# Designing a nanobody against a Pseudomonas MerR-type protein

The target is an HTH merR-type domain-containing protein from Pseudomonas, or possibly one domain of it.

Target sequence: MYIGEAARLSATTIKTIRHYESIGLLAPAPRQGKYRVYDQHAVELLILIKCAQKLGFTLREMQALMAGGQTSREGIRAAIAAKGAQVQQRIDELQRQLAELHAFDASLQQVPDSCFHL

The site spans several helices and neighbouring loops, mixing positively charged, polar and hydrophobic side chains. The binder is a 123-residue nanobody with the binding loops CDR1, CDR2 and CDR3.

Starting design: QVQLVESGGGLAKPGGSLRLSCVATGTISANNSLGWYRQAPGKDRELVAEINFRGSTIYADSVKGRFTISRDDAKNAVYLQMSDLKSEDTAVYYCNIFQSDEELPLGELEDYWGQGTRVTVSS

Numbering is sequential along each chain, with no antibody scheme applied. All structures and outcomes here are computed, and none is measured. Every substitution is in the binder, and each mutant is compared with the working design, the best so far.

## F53G and E102D

Q: What happens with F53G in CDR2 and E102D in CDR3?

A: The mutant ranks lower and is set aside. F53 originally rests against target S22 and I23, while E102 forms backbone hydrogen bonds with target T58 and R60 and a salt bridge with R60. With the ring gone and the acid shortened, no reliable pose emerges. Either substitution could be responsible.

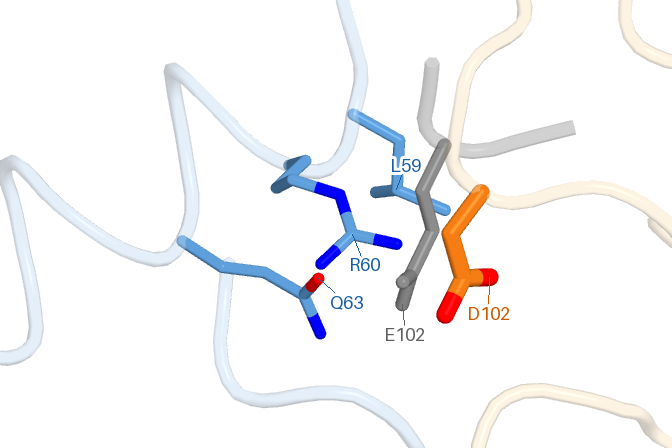
E102D near target L59, R60 and Q63, with the old side chain gray, the new one orange and target residues blue. In every panel, a dashed line is a polar contact in that particular model; the description keeps to bonds found in a majority of the models.

## I58E

Q: How does I58E in CDR2 fare?

A: It is predicted to be neutral and is not kept. Packing against target R18 gives way to salt bridges with target R31 and R36. Exposed charge pairs often barely repay the cost of displacing water, which may explain the even trade.

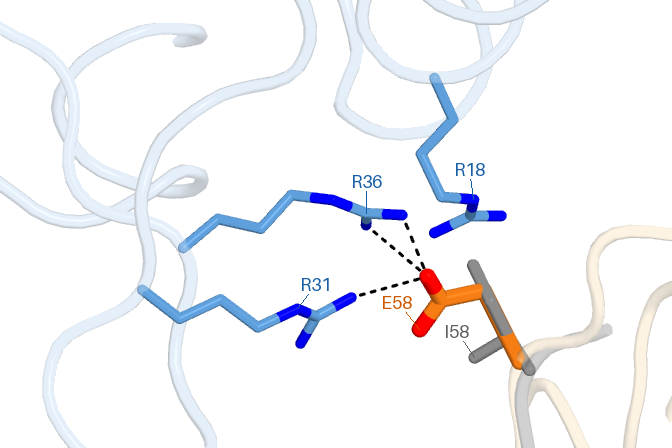
I58E with target R18, R31 and R36.

## L106V

Q: What does L106V do in CDR3?

A: Computed binding goes up, making this the working design. Leucine touches target K54, whereas valine nestles among target I49, A52, Q53, L59 and M62 and forms a backbone hydrogen bond with target F57. The smaller side chain seems to fit this largely hydrophobic pocket, although binder Y37 loses contact with target K15.

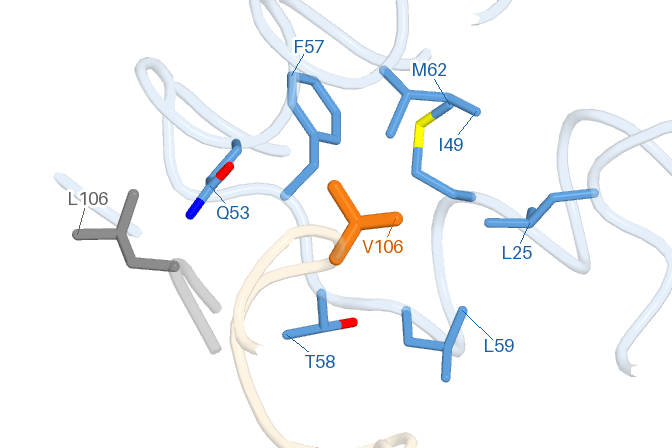
L106V among target L25, I49, Q53, F57, T58, L59 and M62, with the old binder overlaid on the new pose.

## I58V, L104F and D111Q

Q: What follows from I58V in CDR2 with L104F and D111Q in CDR3?

A: Computed binding falls sharply, so none is kept. Position 58 still grazes target R18, and position 104 keeps its backbone bond to target L59. Uncharged Q111 touches target K15 but loses aspartate's salt bridge. Binder Y37 gains a hydrogen bond to K15, while binder E50 loses its bridge to R18. Lost charge pairing is a plausible, unisolated cause.

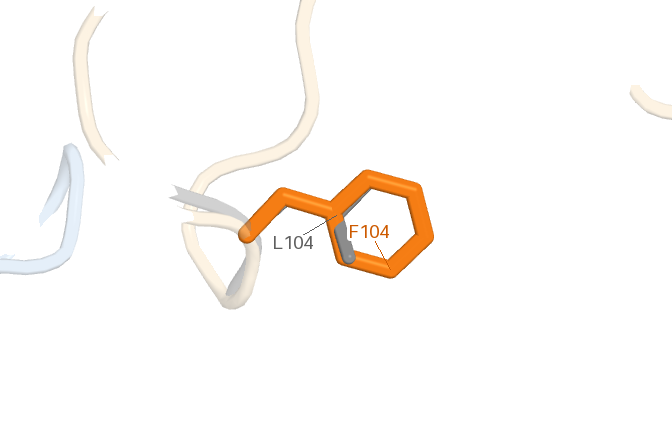
L104F, with no target residue close enough to draw.

## L104Y

Q: How does L104Y fare alone?

A: It is predicted to be severely damaging and is dropped. Leucine's backbone bonds to target L59, but the tyrosine mutant has no dependable pose. A backbone contact does not explain a side-chain preference, though an aromatic ring may disturb the loop's shape.

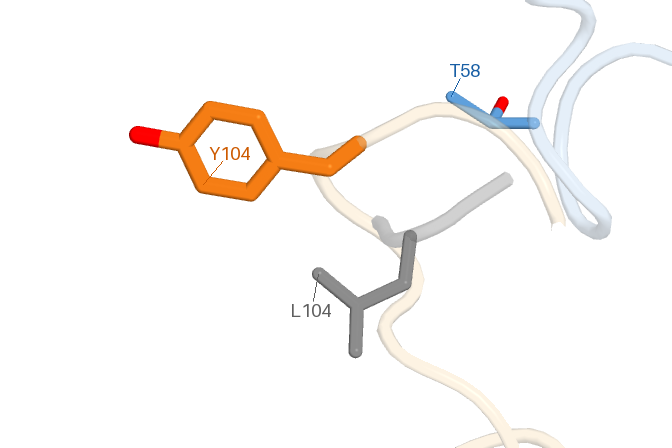
L104Y beside target T58.

## F53I

Q: What comes of F53I in CDR2?

A: The substitution is predicted to be tolerated, without gain, so F53 stays. Isoleucine does not sustain the ring's contacts with target S22 and I23, and binder L109 leaves target Y20. These contacts appear individually dispensable.

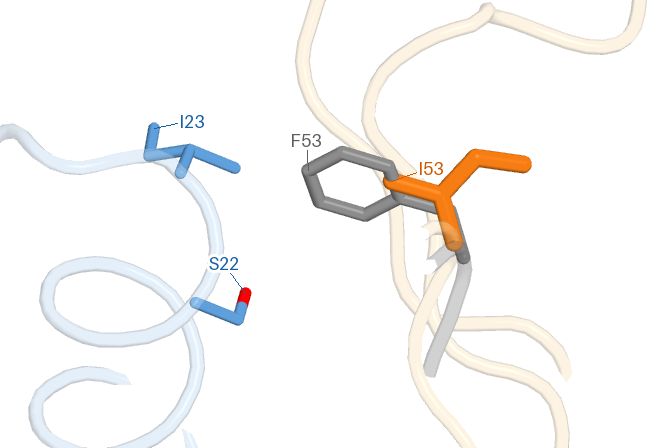
F53I with target S22 and I23.

## N31L and I58E

Q: What about N31L in CDR1 together with I58E?

A: The pair is predicted to boost binding, and both join the working design. Leucine, like asparagine, lies against target I23, but offers it a better-matched nonpolar surface. Position 58 goes from grazing target R18 to bridging target R31 and R36. The earlier neutral prediction for I58E hints that leucine matters, but N31L is not tested alone.

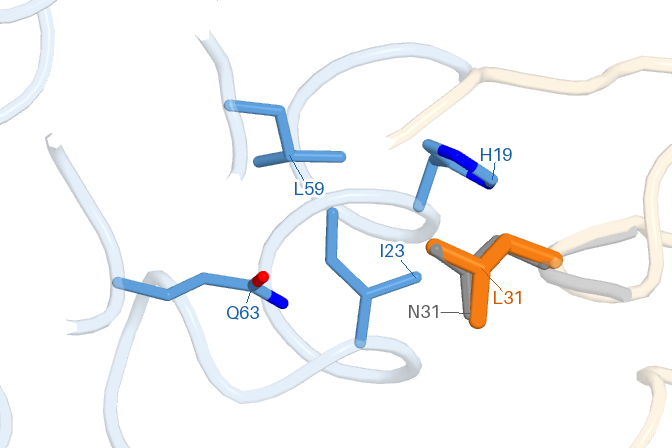
N31L near target H19, I23, L59 and Q63.

## V106L

Q: What happens when V106L restores the original leucine?

A: The mutant ranks far lower, so valine remains. Leucine keeps the backbone bond to target F57 and still touches Q53, L59 and M62, but no longer packs against I49, A52 or F57. Binder G107 also loses its hydrogen bond to target Q53. Binder Y37 and E103 gain packing on target K15 and R60, respectively, yet the pocket apparently matters more.

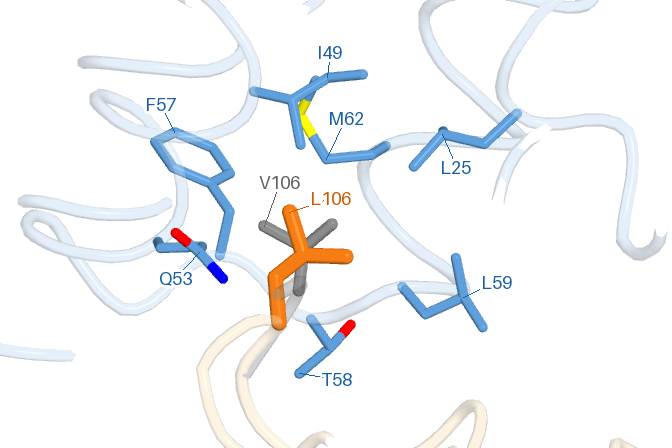
V106L among target L25, I49, Q53, F57, T58, L59 and M62.

## L31I and F98T

Q: How do L31I in CDR1 and F98T in CDR3 perform?

A: Together they are predicted to be strongly deleterious and are discarded. L31 touches target I23 and F98 spans target K15, T16 and H19, but the mutant yields no trustworthy pose. Threonine probably cannot cover the ring's surface, though isoleucine may share the blame.

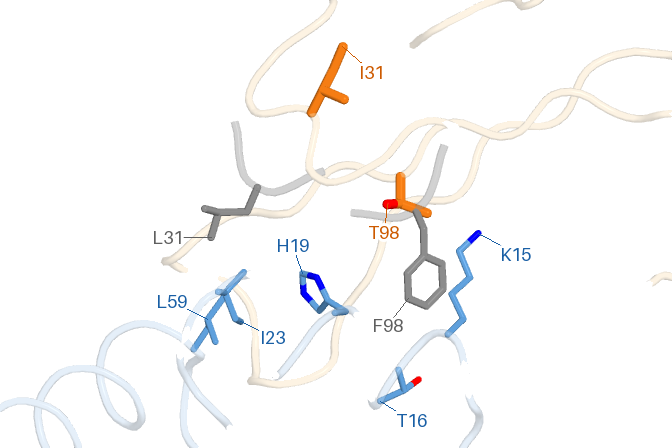
F98T and L31I with target K15, T16, H19, I23 and L59.

## D111W

Q: What is the effect of D111W in CDR3?

A: Computed binding drops steeply, and D111 stays. Bulky, uncharged tryptophan cannot reproduce the salt bridge to target K15, and the binder finds no convincing placement. Lost charge, added bulk or both could account for this.

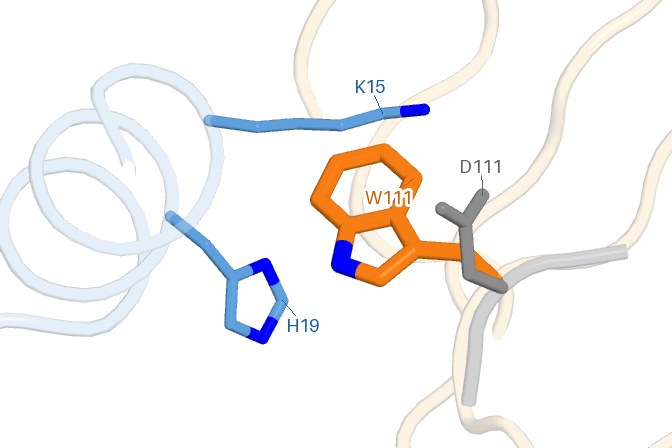
D111W near target K15 and H19, with the mutant overlaid on the earlier design's pose.

## L109W

Q: How does L109W in CDR3 turn out?

A: It is predicted to diminish binding greatly and is left behind. Leucine touches target T16 and Y20, tryptophan only T16. Binder F98 also loses target T16, S100 stops packing against target H19, and G107 loses its bond to target Q53. Such scattered losses suggest that the large ring displaces the loop.

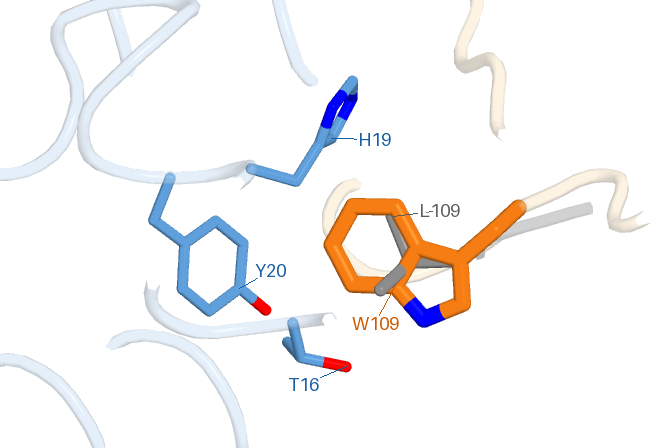
L109W with target T16, H19 and Y20.

## E102W and G107S

Q: What do E102W and G107S do in CDR3?

A: This mutant ranks much lower and is not adopted. E102 holds target R60 through backbone, packing and charge, and G107's backbone bonds to target Q53. Afterwards, no pose is credible. Tryptophan may crowd the interface, or serine may restrict a turn that needs glycine.

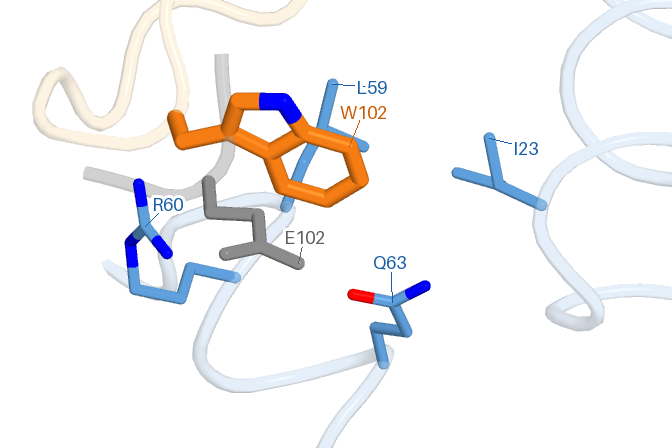
E102W near target I23, L59, R60 and Q63.

## L31S, F53M and E103L

Q: What results from L31S, F53M and E103L, one in each loop?

A: The combination is predicted to be highly damaging, leaving the working design unchanged. Serine only brushes target H19 and I23, where leucine sits against I23. M53 retains target I23 but loses S22. L103 gives up the salt bridge to target R60, merely skimming it and T58. Hydrophobic contact and charge pairing shrink together, so the cause is unresolved.

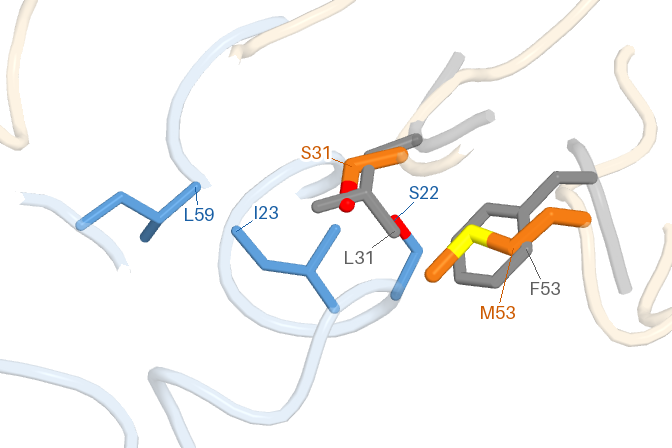
L31S and F53M with target S22, I23 and L59.

## D111P

Q: What does D111P do in CDR3?

A: Computed binding goes far down, so aspartate is retained. Proline removes the charge facing target K15 and constrains the backbone, and no reliable pose remains. The glutamine, tryptophan and proline mutants all lack this charge, suggesting that the salt bridge matters.

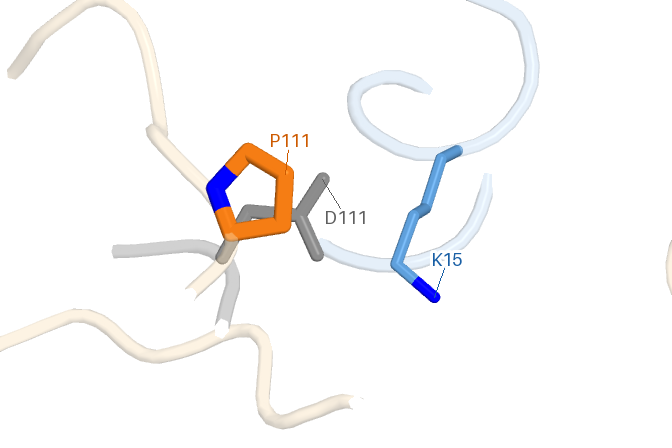
D111P beside target K15.

## S33E, L34M and E108D

Q: How do S33E and L34M in CDR1 fare with E108D in CDR3?

A: The set is predicted to be advantageous and becomes the working design. Serine scarcely reaches target H19, whereas the longer E33 lies against it and hydrogen-bonds to both H19 and target S22. D108 turns a glancing contact with target Q53 into a hydrogen bond, and position 34 has no persistent contact either way. Binder N52 switches from packing to hydrogen bonding with S22, while E58 loses target R31. The new hydrogen bonds may explain the gain, but no substitution earns individual credit.

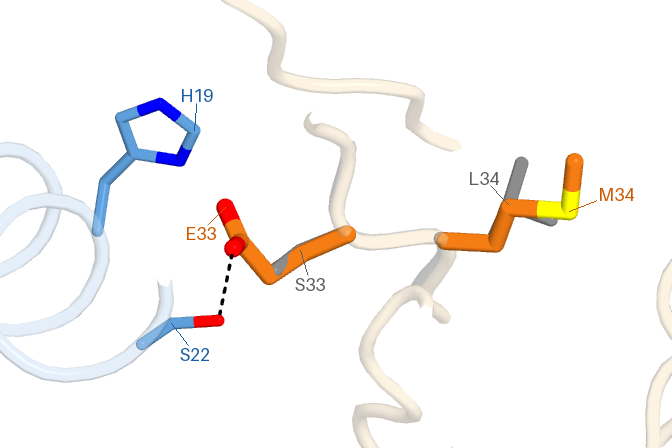
S33E and L34M with target H19 and S22.

## L31F, S100A and D101E

Q: What about L31F in CDR1 with S100A and D101E in CDR3?

A: A large loss of binding is predicted, and none carries forward. Beforehand, L31 touches target I23, S100 hydrogen-bonds to target H19, and D101 skims target L59. The mutant has no dependable pose. Losing serine's hydroxyl or enlarging either of the other side chains could be the cause.

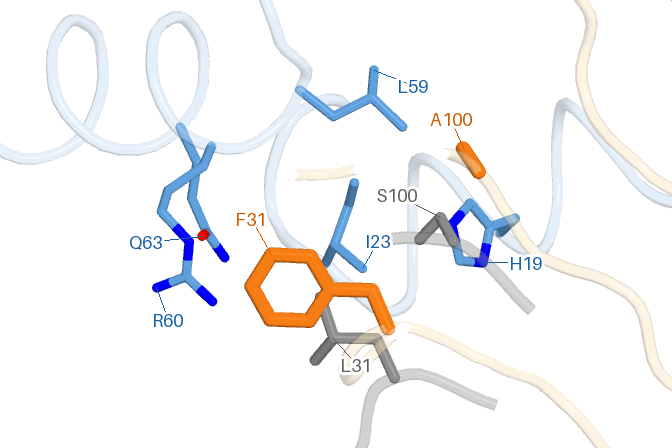
L31F and S100A with target H19, I23, L59, R60 and Q63.

## E102P and E103D

Q: What happens with E102P and E103D in CDR3?

A: Computed binding holds about level, and the pair is not kept. Proline loses the salt bridge to target R60 but preserves the packing and backbone bond, while D103 maintains its own bridge to R60. Binder E58 regains target R31. The charge at 102 thus seems dispensable in this setting.

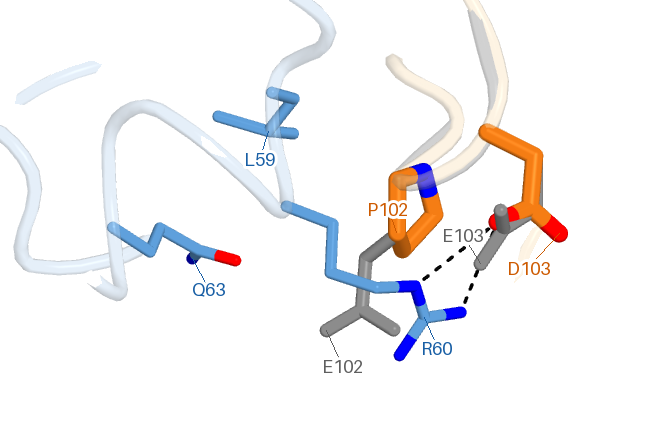
E102P and E103D with target L59, R60 and Q63.

## A30S

Q: What does A30S do in CDR1?

A: It is predicted to be neutral, so alanine stays. Neither side chain steadily touches the target, which probably explains the indifference.

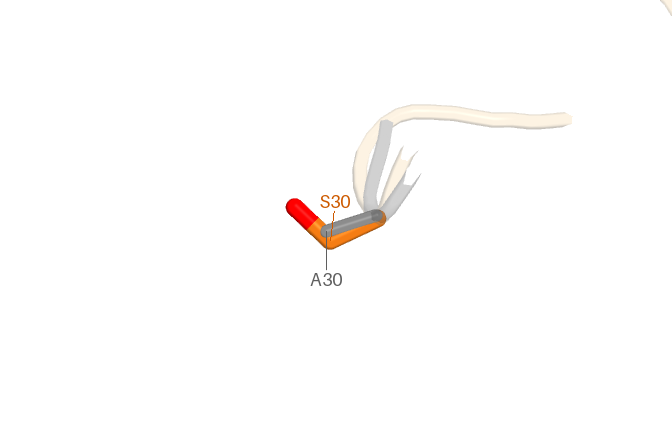
A30S, with no target residue near enough to draw.

## What this target wants

The best design carries N31L, S33E, L34M, I58E, L106V and E108D. It ranks far higher than the start, and its predicted interface is moderately confident.

Final design: QVQLVESGGGLAKPGGSLRLSCVATGTISALNEMGWYRQAPGKDRELVAEINFRGSTEYADSVKGRFTISRDDAKNAVYLQMSDLKSEDTAVYYCNIFQSDEELPVGDLEDYWGQGTRVTVSS

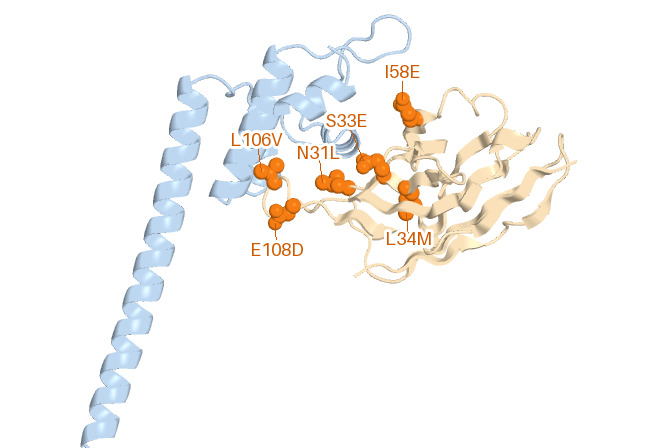
The final complex, with the target pale blue, the binder pale orange and side chains that differ from the start as orange spheres.

The predictions favor a closely fitted CDR3. Binder position 106 prefers valine to leucine in the pocket formed by target I49, A52, Q53, L59 and M62, and position 109 prefers leucine to tryptophan against target T16 and Y20. Backbone hydrogen bonds from binder 102, 104, 106 and 107 reach target R60, L59, F57 and Q53, respectively.

Acidic side chains suit the target's positive charges in these models, most clearly binder D111 opposite target K15. An acid at 103 pairs with target R60, while E58, neutral when tried alone, ends up bridging target R18 and R36.

With less certainty, because the substitutions come in groups, the predictions favor binder L31 against target I23, F98 across target K15, T16 and H19, and hydrogen bonds from S100 to target H19, E33 to target H19 and S22, and D108 to target Q53. They leave some freedom at binder 30 and 53, but disfavor large aromatic rings at 104 and 109 and losing the acid at 111.